Engineer: The target is a proteasome assembly chaperone family protein from a Candidatus Bathyarchaeota archaeon: MSVKEVFIKKFDKTIYLTLFEIENAVFAFFHEGKVKLGTLALSIPKTIEPNISSVLIGDKFIVTARILAEKLALKFNKIAFASIALDDDEATLLKVSIELLNKI

The starting binder is a nanobody, numbered sequentially along its chain: QVQLVESGGGLVQAGGSLRLSCAASGFTDTPLMMAWYRQAPGKEREWVAAIFVSGGVTKYADSVKGRFTISRDNAKNTVYLQMNSLKPEDTAVYYCYVLTDNDYWGQGTQVTVSA

Where do they meet?

Analyst: Mostly along target helices, where Val63, Ile67, Ala91, Leu94 and Ile98 form a nonpolar patch bordered by Lys71, Glu90, Lys95, Glu99 and Asn102. The binder covers the patch with Leu32 and Met33 of CDR1, Phe52 and Val57 of CDR2, and Leu99 of CDR3, while its Lys59, Asp101 and Asp103 form salt bridges around it. Its framework residues Glu44 and Trp47 reach the target's loop residues Phe11 and Asp89, respectively. All the structures and binding outcomes here come from computation, not measurement.

Engineer: With that design as the baseline, what does G56S in CDR2 do?

Analyst: Predicted binding is essentially unchanged. Neither glycine nor serine makes lasting contact with the target, so the added hydroxyl has no apparent partner there. The baseline keeps Gly56.

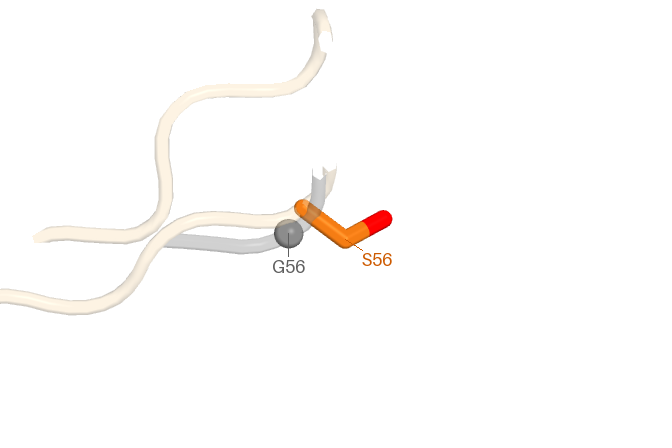
The G56S replacement, with no target residue near enough to draw; close-ups show old side chains in gray, new ones in orange and target residues in blue. These views use one predicted model apiece and draw its polar contacts as dashes; the discussion ignores those that don't recur across predictions.

Engineer: What about T100M with D101Y, both in CDR3?

Analyst: That is a large predicted loss, and neither is kept. Thr100 only grazes the target's Ile98, but Asp101 forms a salt bridge with its Lys71 and a backbone hydrogen bond to its Asn102. The variant cannot be placed reliably on the target. Trading that charge for a bulky ring may be responsible, though the methionine could contribute.

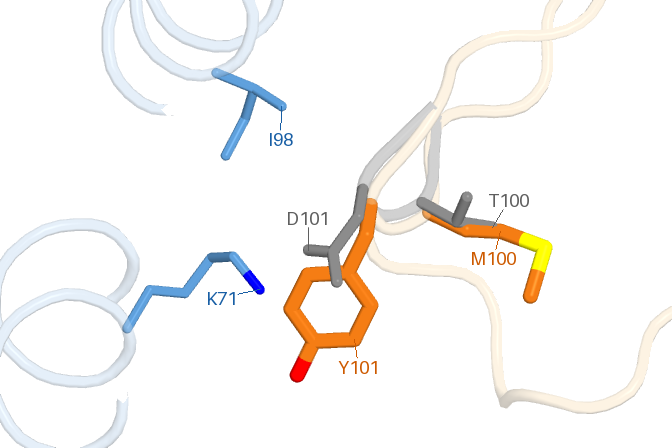
D101Y and T100M laid onto the baseline's pose, with target Lys71 and Ile98.

Engineer: And Y97F with L99H, in the same loop?

Analyst: The calculation strongly disfavors the pair, so the baseline stands. Tyr97 lies against the target's Lys95, and Leu99 against its Leu94 and Ile98; the variant has no dependable binding position. A polar histidine seems a poor match for those nonpolar neighbors, but this variant cannot separate the two replacements.

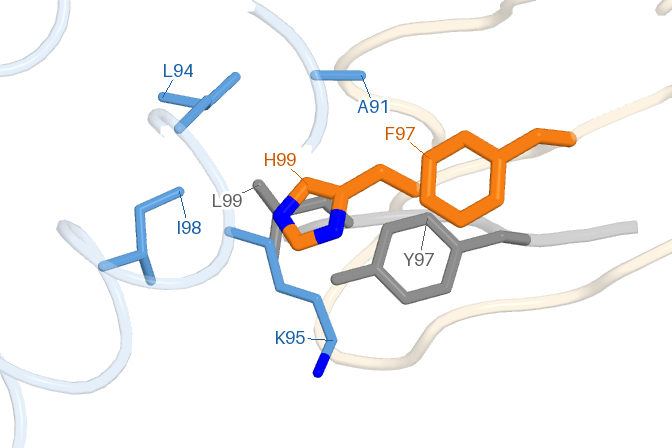
L99H and Y97F, with target Ala91, Leu94, Lys95 and Ile98.

Engineer: How does F52E in CDR2 fare?

Analyst: It is predicted to diminish binding sharply and is dropped. Phe52 touches the target's Val63, Glu90 and Leu94, whereas with glutamate no convincing complex emerges. A negative charge would sit beside Glu90 and among nonpolar groups, probably adding repulsion to the cost of shedding water.

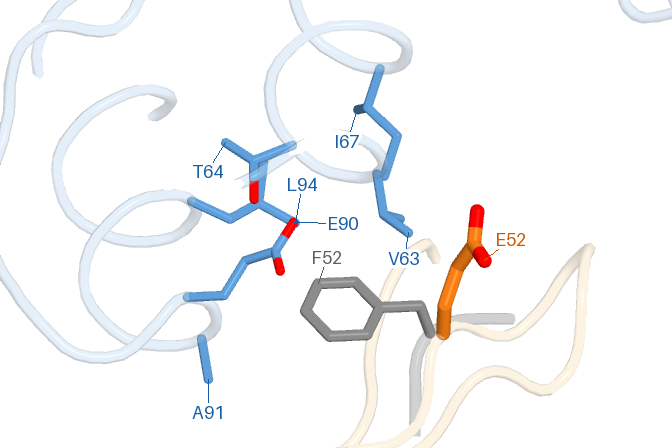
F52E laid onto the baseline's pose, with target Val63, Thr64, Ile67, Glu90, Ala91 and Leu94.

Engineer: Suppose L32N, F52I and Y97W come together, one in each CDR.

Analyst: The result is a large predicted loss, and the set is discarded. Leu32 normally nestles against the target's Ile67, Lys71 and Ile98. Asparagine makes that position polar, while isoleucine shrinks binder residue 52 and tryptophan enlarges residue 97. The variant's placement is too uncertain to assign blame.

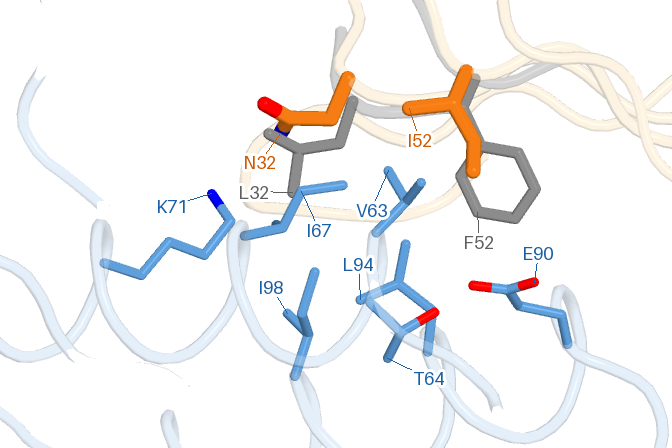
F52I and L32N, with target Val63, Thr64, Ile67, Lys71, Glu90, Leu94 and Ile98.

Engineer: What happens with M33F in CDR1?

Analyst: It is heavily disfavored by the calculation, so Met33 stays. The methionine fits against the target's Ala91 and Leu94, and phenylalanine leaves the complex poorly defined. Both are hydrophobic, which suggests a problem of shape: a rigid ring may not fit where a flexible chain does.

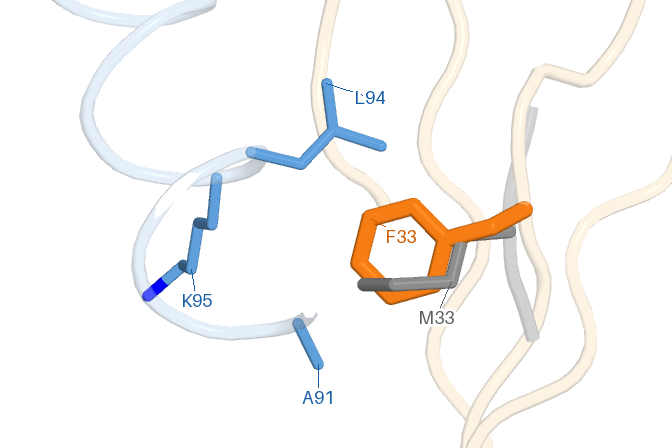
M33F, with target Ala91, Leu94 and Lys95.

Engineer: What of V53G in CDR2 combined with Y97F?

Analyst: This is a predicted gain, and it becomes the baseline. Binder residue 53 has no persistent target contact before or after. Phe97 rests on the target's Lys95 as tyrosine does, and the binder's Phe52 now also reaches target Ala91. Glycine may let CDR2 settle differently, but neither replacement can take the credit alone. The result does make histidine the likelier culprit in the Y97F and L99H pair.

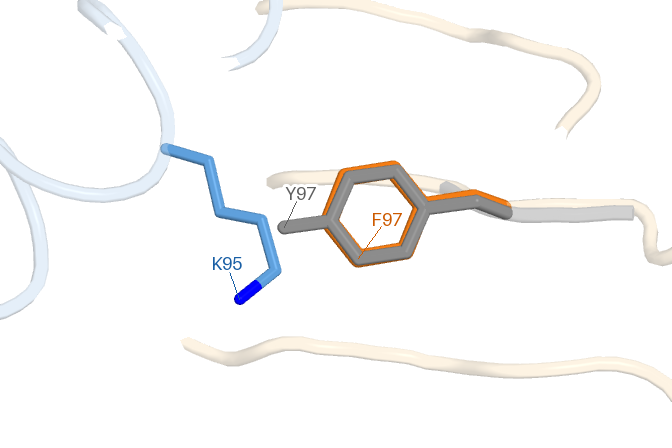
Y97F, with target Lys95.

Engineer: From there, what does L99M do?

Analyst: The calculation disfavors it by a wide margin, and Leu99 remains. Leucine and methionine both touch the target's Leu94, Lys95 and Ile98, so the contacts do not explain the difference. Leucine's branched shape may simply fit better.

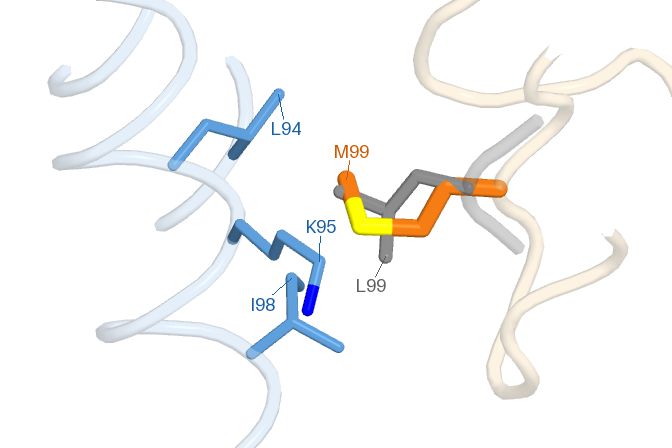
L99M, with target Leu94, Lys95 and Ile98.

Engineer: How about F52P, K59S and L99R together?

Analyst: They are predicted to diminish binding greatly, and none carries forward. Proline removes the ring that spans the target's Val63, Ile67, Glu90, Ala91 and Leu94. Serine cannot maintain Lys59's salt bridge to target Glu90, and arginine brings a charge to the nonpolar patch. Any of these could be why no trustworthy arrangement appears.

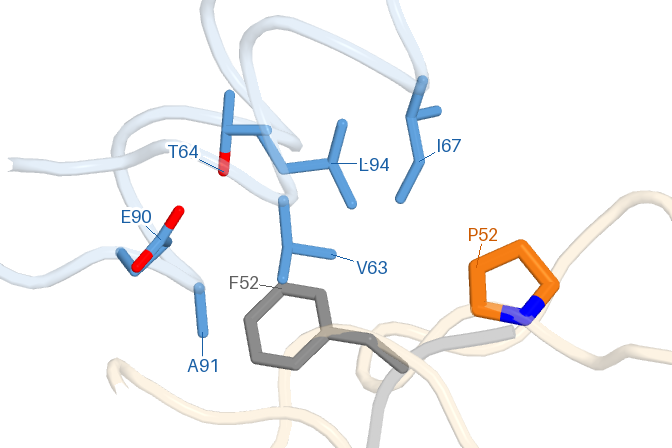
F52P, with target Val63, Thr64, Ile67, Glu90, Ala91 and Leu94.

Engineer: And F52I and V57I in CDR2, with D101N in CDR3?

Analyst: The calculation favors this variant, and all three join the baseline. Of the ring's target contacts, Ile52 keeps only Glu90 and Ala91. Ile57 meets target Val63 as valine does, with a little more bulk. Asn101 exchanges the salt bridge to target Lys71 for a hydrogen bond and retains the backbone bond to Asn102, so a charge there appears dispensable. The binder's Lys59 also lies more snugly against Glu90. This variant alone cannot apportion the gain.

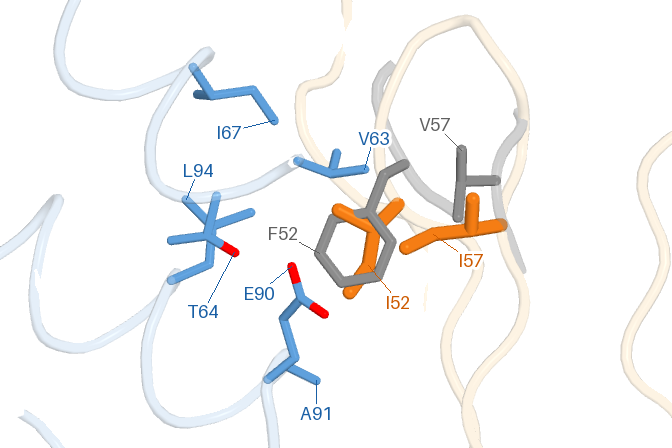
F52I and V57I, with target Val63, Thr64, Ile67, Glu90, Ala91 and Leu94.

Engineer: What does L32W in CDR1 give?

Analyst: A large predicted loss, so Leu32 is retained. Its contacts with the target's Ile67, Lys71 and Ile98 give way to an uncertain placement of the whole binder. Tryptophan is probably too bulky for the space leucine fills.

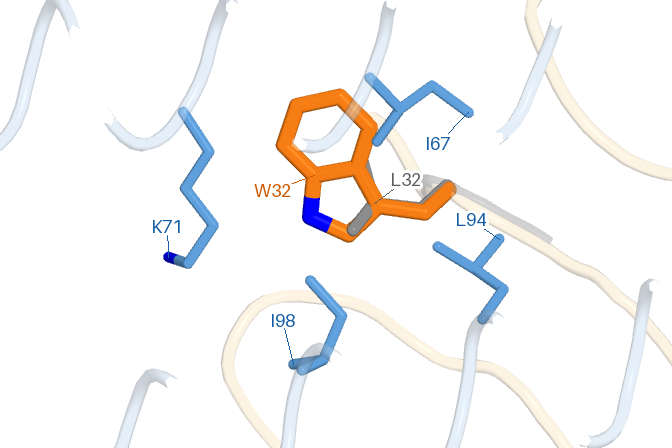
L32W, with target Ile67, Lys71, Leu94 and Ile98.

Engineer: What about D103E in CDR3?

Analyst: It is predicted to boost binding and enters the baseline. Both acids form a salt bridge with the target's Lys95, and both sit near the like charge of its Glu99. Glutamate, longer by one methylene, also leans against both residues. That closer fit plausibly outweighs the remaining repulsion.

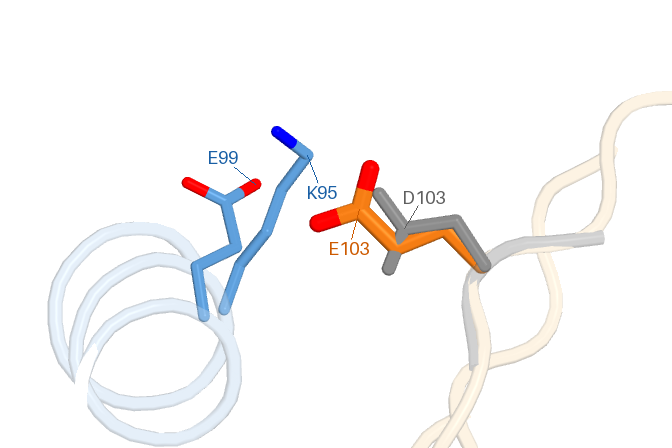
D103E, with target Lys95 and Glu99.

Engineer: How does F97Y fare, restoring the original residue?

Analyst: It brings a predicted loss, and Phe97 stays. Either ring contacts the target's Lys95, but with tyrosine the binder's Glu103 no longer rests against target Glu99. The hydroxyl may disturb that neighboring fit. This isolates a preference for phenylalanine, at least in the current baseline.

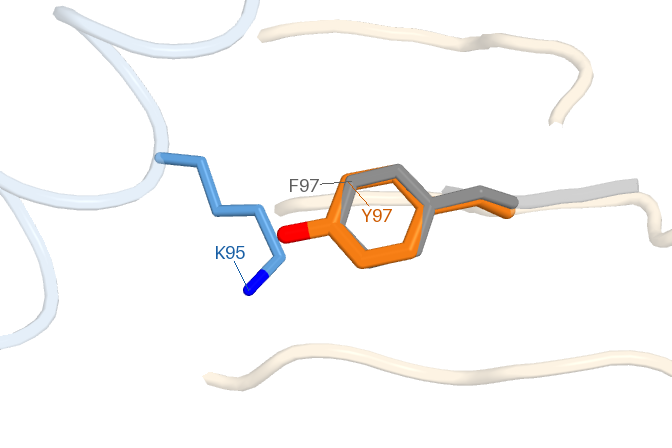
F97Y, with target Lys95.

Engineer: And E103Y?

Analyst: The calculation strongly disfavors it, leaving Glu103 in place. Tyrosine would relieve the repulsion from the target's Glu99 but forfeit the salt bridge to its Lys95, and the variant finds no reliable position. Since both acids work in the model, the charge pair probably matters, though the ring's bulk could also hurt.

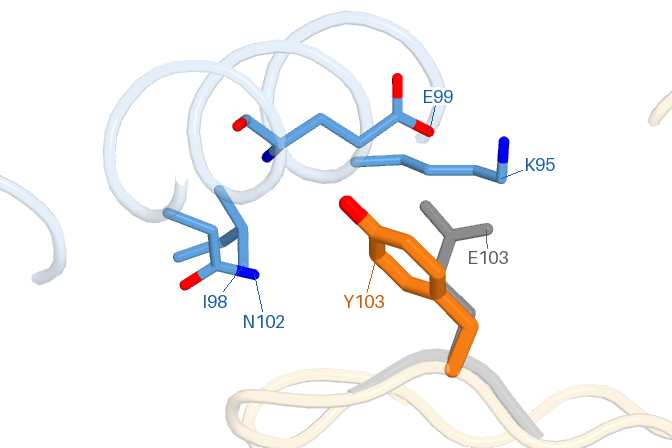
E103Y, with target Lys95, Ile98, Glu99 and Asn102.

Engineer: What does the reversal I52F do?

Analyst: It is predicted to diminish binding, so Ile52 is kept. Phenylalanine regains the target's Val63, Ile67 and Leu94 alongside Glu90 and Ala91, so the contacts alone would suggest the opposite. Perhaps the compact isoleucine lets its neighbors seat better. Touching more of the target does not guarantee a better fit.

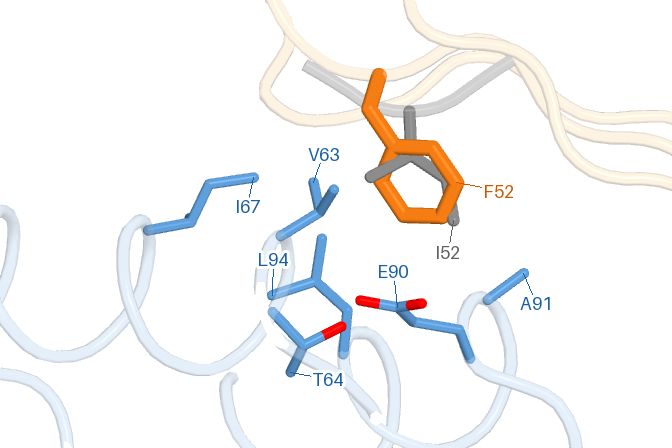
I52F, with target Val63, Thr64, Ile67, Glu90, Ala91 and Leu94.

Engineer: And I52R?

Analyst: That gives a large predicted loss and is set aside. Ile52 sits against the target's Glu90 and Ala91, and although arginine could in principle pair with Glu90, no credible complex forms. The binder's Lys59 already serves that acid. With glutamate also disfavored, position 52 appears to need a nonpolar side chain.

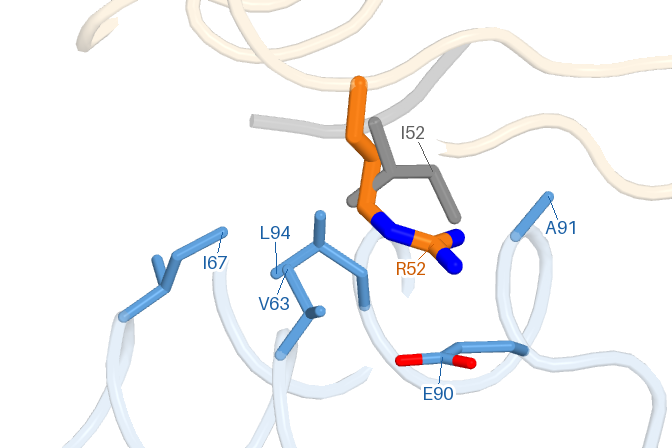
I52R laid onto the baseline's pose, with target Val63, Ile67, Glu90, Ala91 and Leu94.

Engineer: Which design comes out best overall?

Analyst: The one carrying F52I, V53G, V57I, Y97F, D101N and D103E, a large predicted gain over the start, with a confidently modelled interface: QVQLVESGGGLVQAGGSLRLSCAASGFTDTPLMMAWYRQAPGKEREWVAAIIGSGGITKYADSVKGRFTISRDNAKNTVYLQMNSLKPEDTAVYYCFVLTNNEYWGQGTQVTVSA

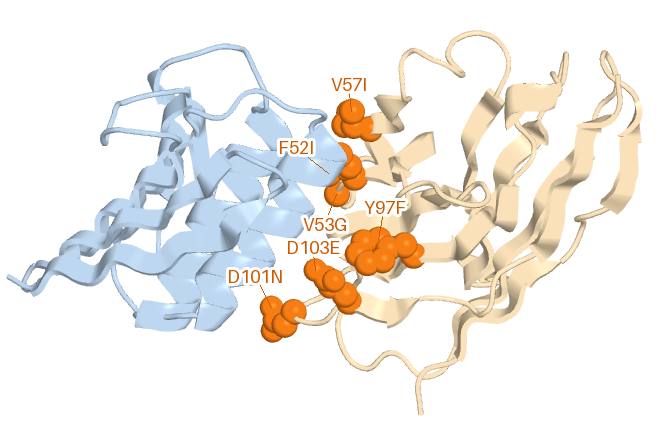
The final complex, with the target in pale blue, the binder in pale orange and side chains that differ from the start as orange spheres.

Engineer: So what does this target want from a binder?

Analyst: The predictions favor moderately sized hydrophobic side chains over its nonpolar patch: binder Leu32 against Ile67 and Ile98, Met33 against Ala91 and Leu94, Ile52 against Ala91, Ile57 against Val63, and Leu99 against Leu94 and Ile98. Around that patch, the favored design pairs binder Lys59 with target Glu90, Asn101 with Lys71 and Asn102, and both Phe97 and an acid, preferably Glu103, with Lys95. Framework Glu44 and Trp47 keep their contacts but are never varied.

The calculations argue against large rings at binder positions 32 and 33, either charge at 52, methionine at 99 and tyrosine in place of the acid at 103. Less certainly, because those replacements come in combinations, they discourage polar side chains at 32 and 99 and a bulky ring at 101.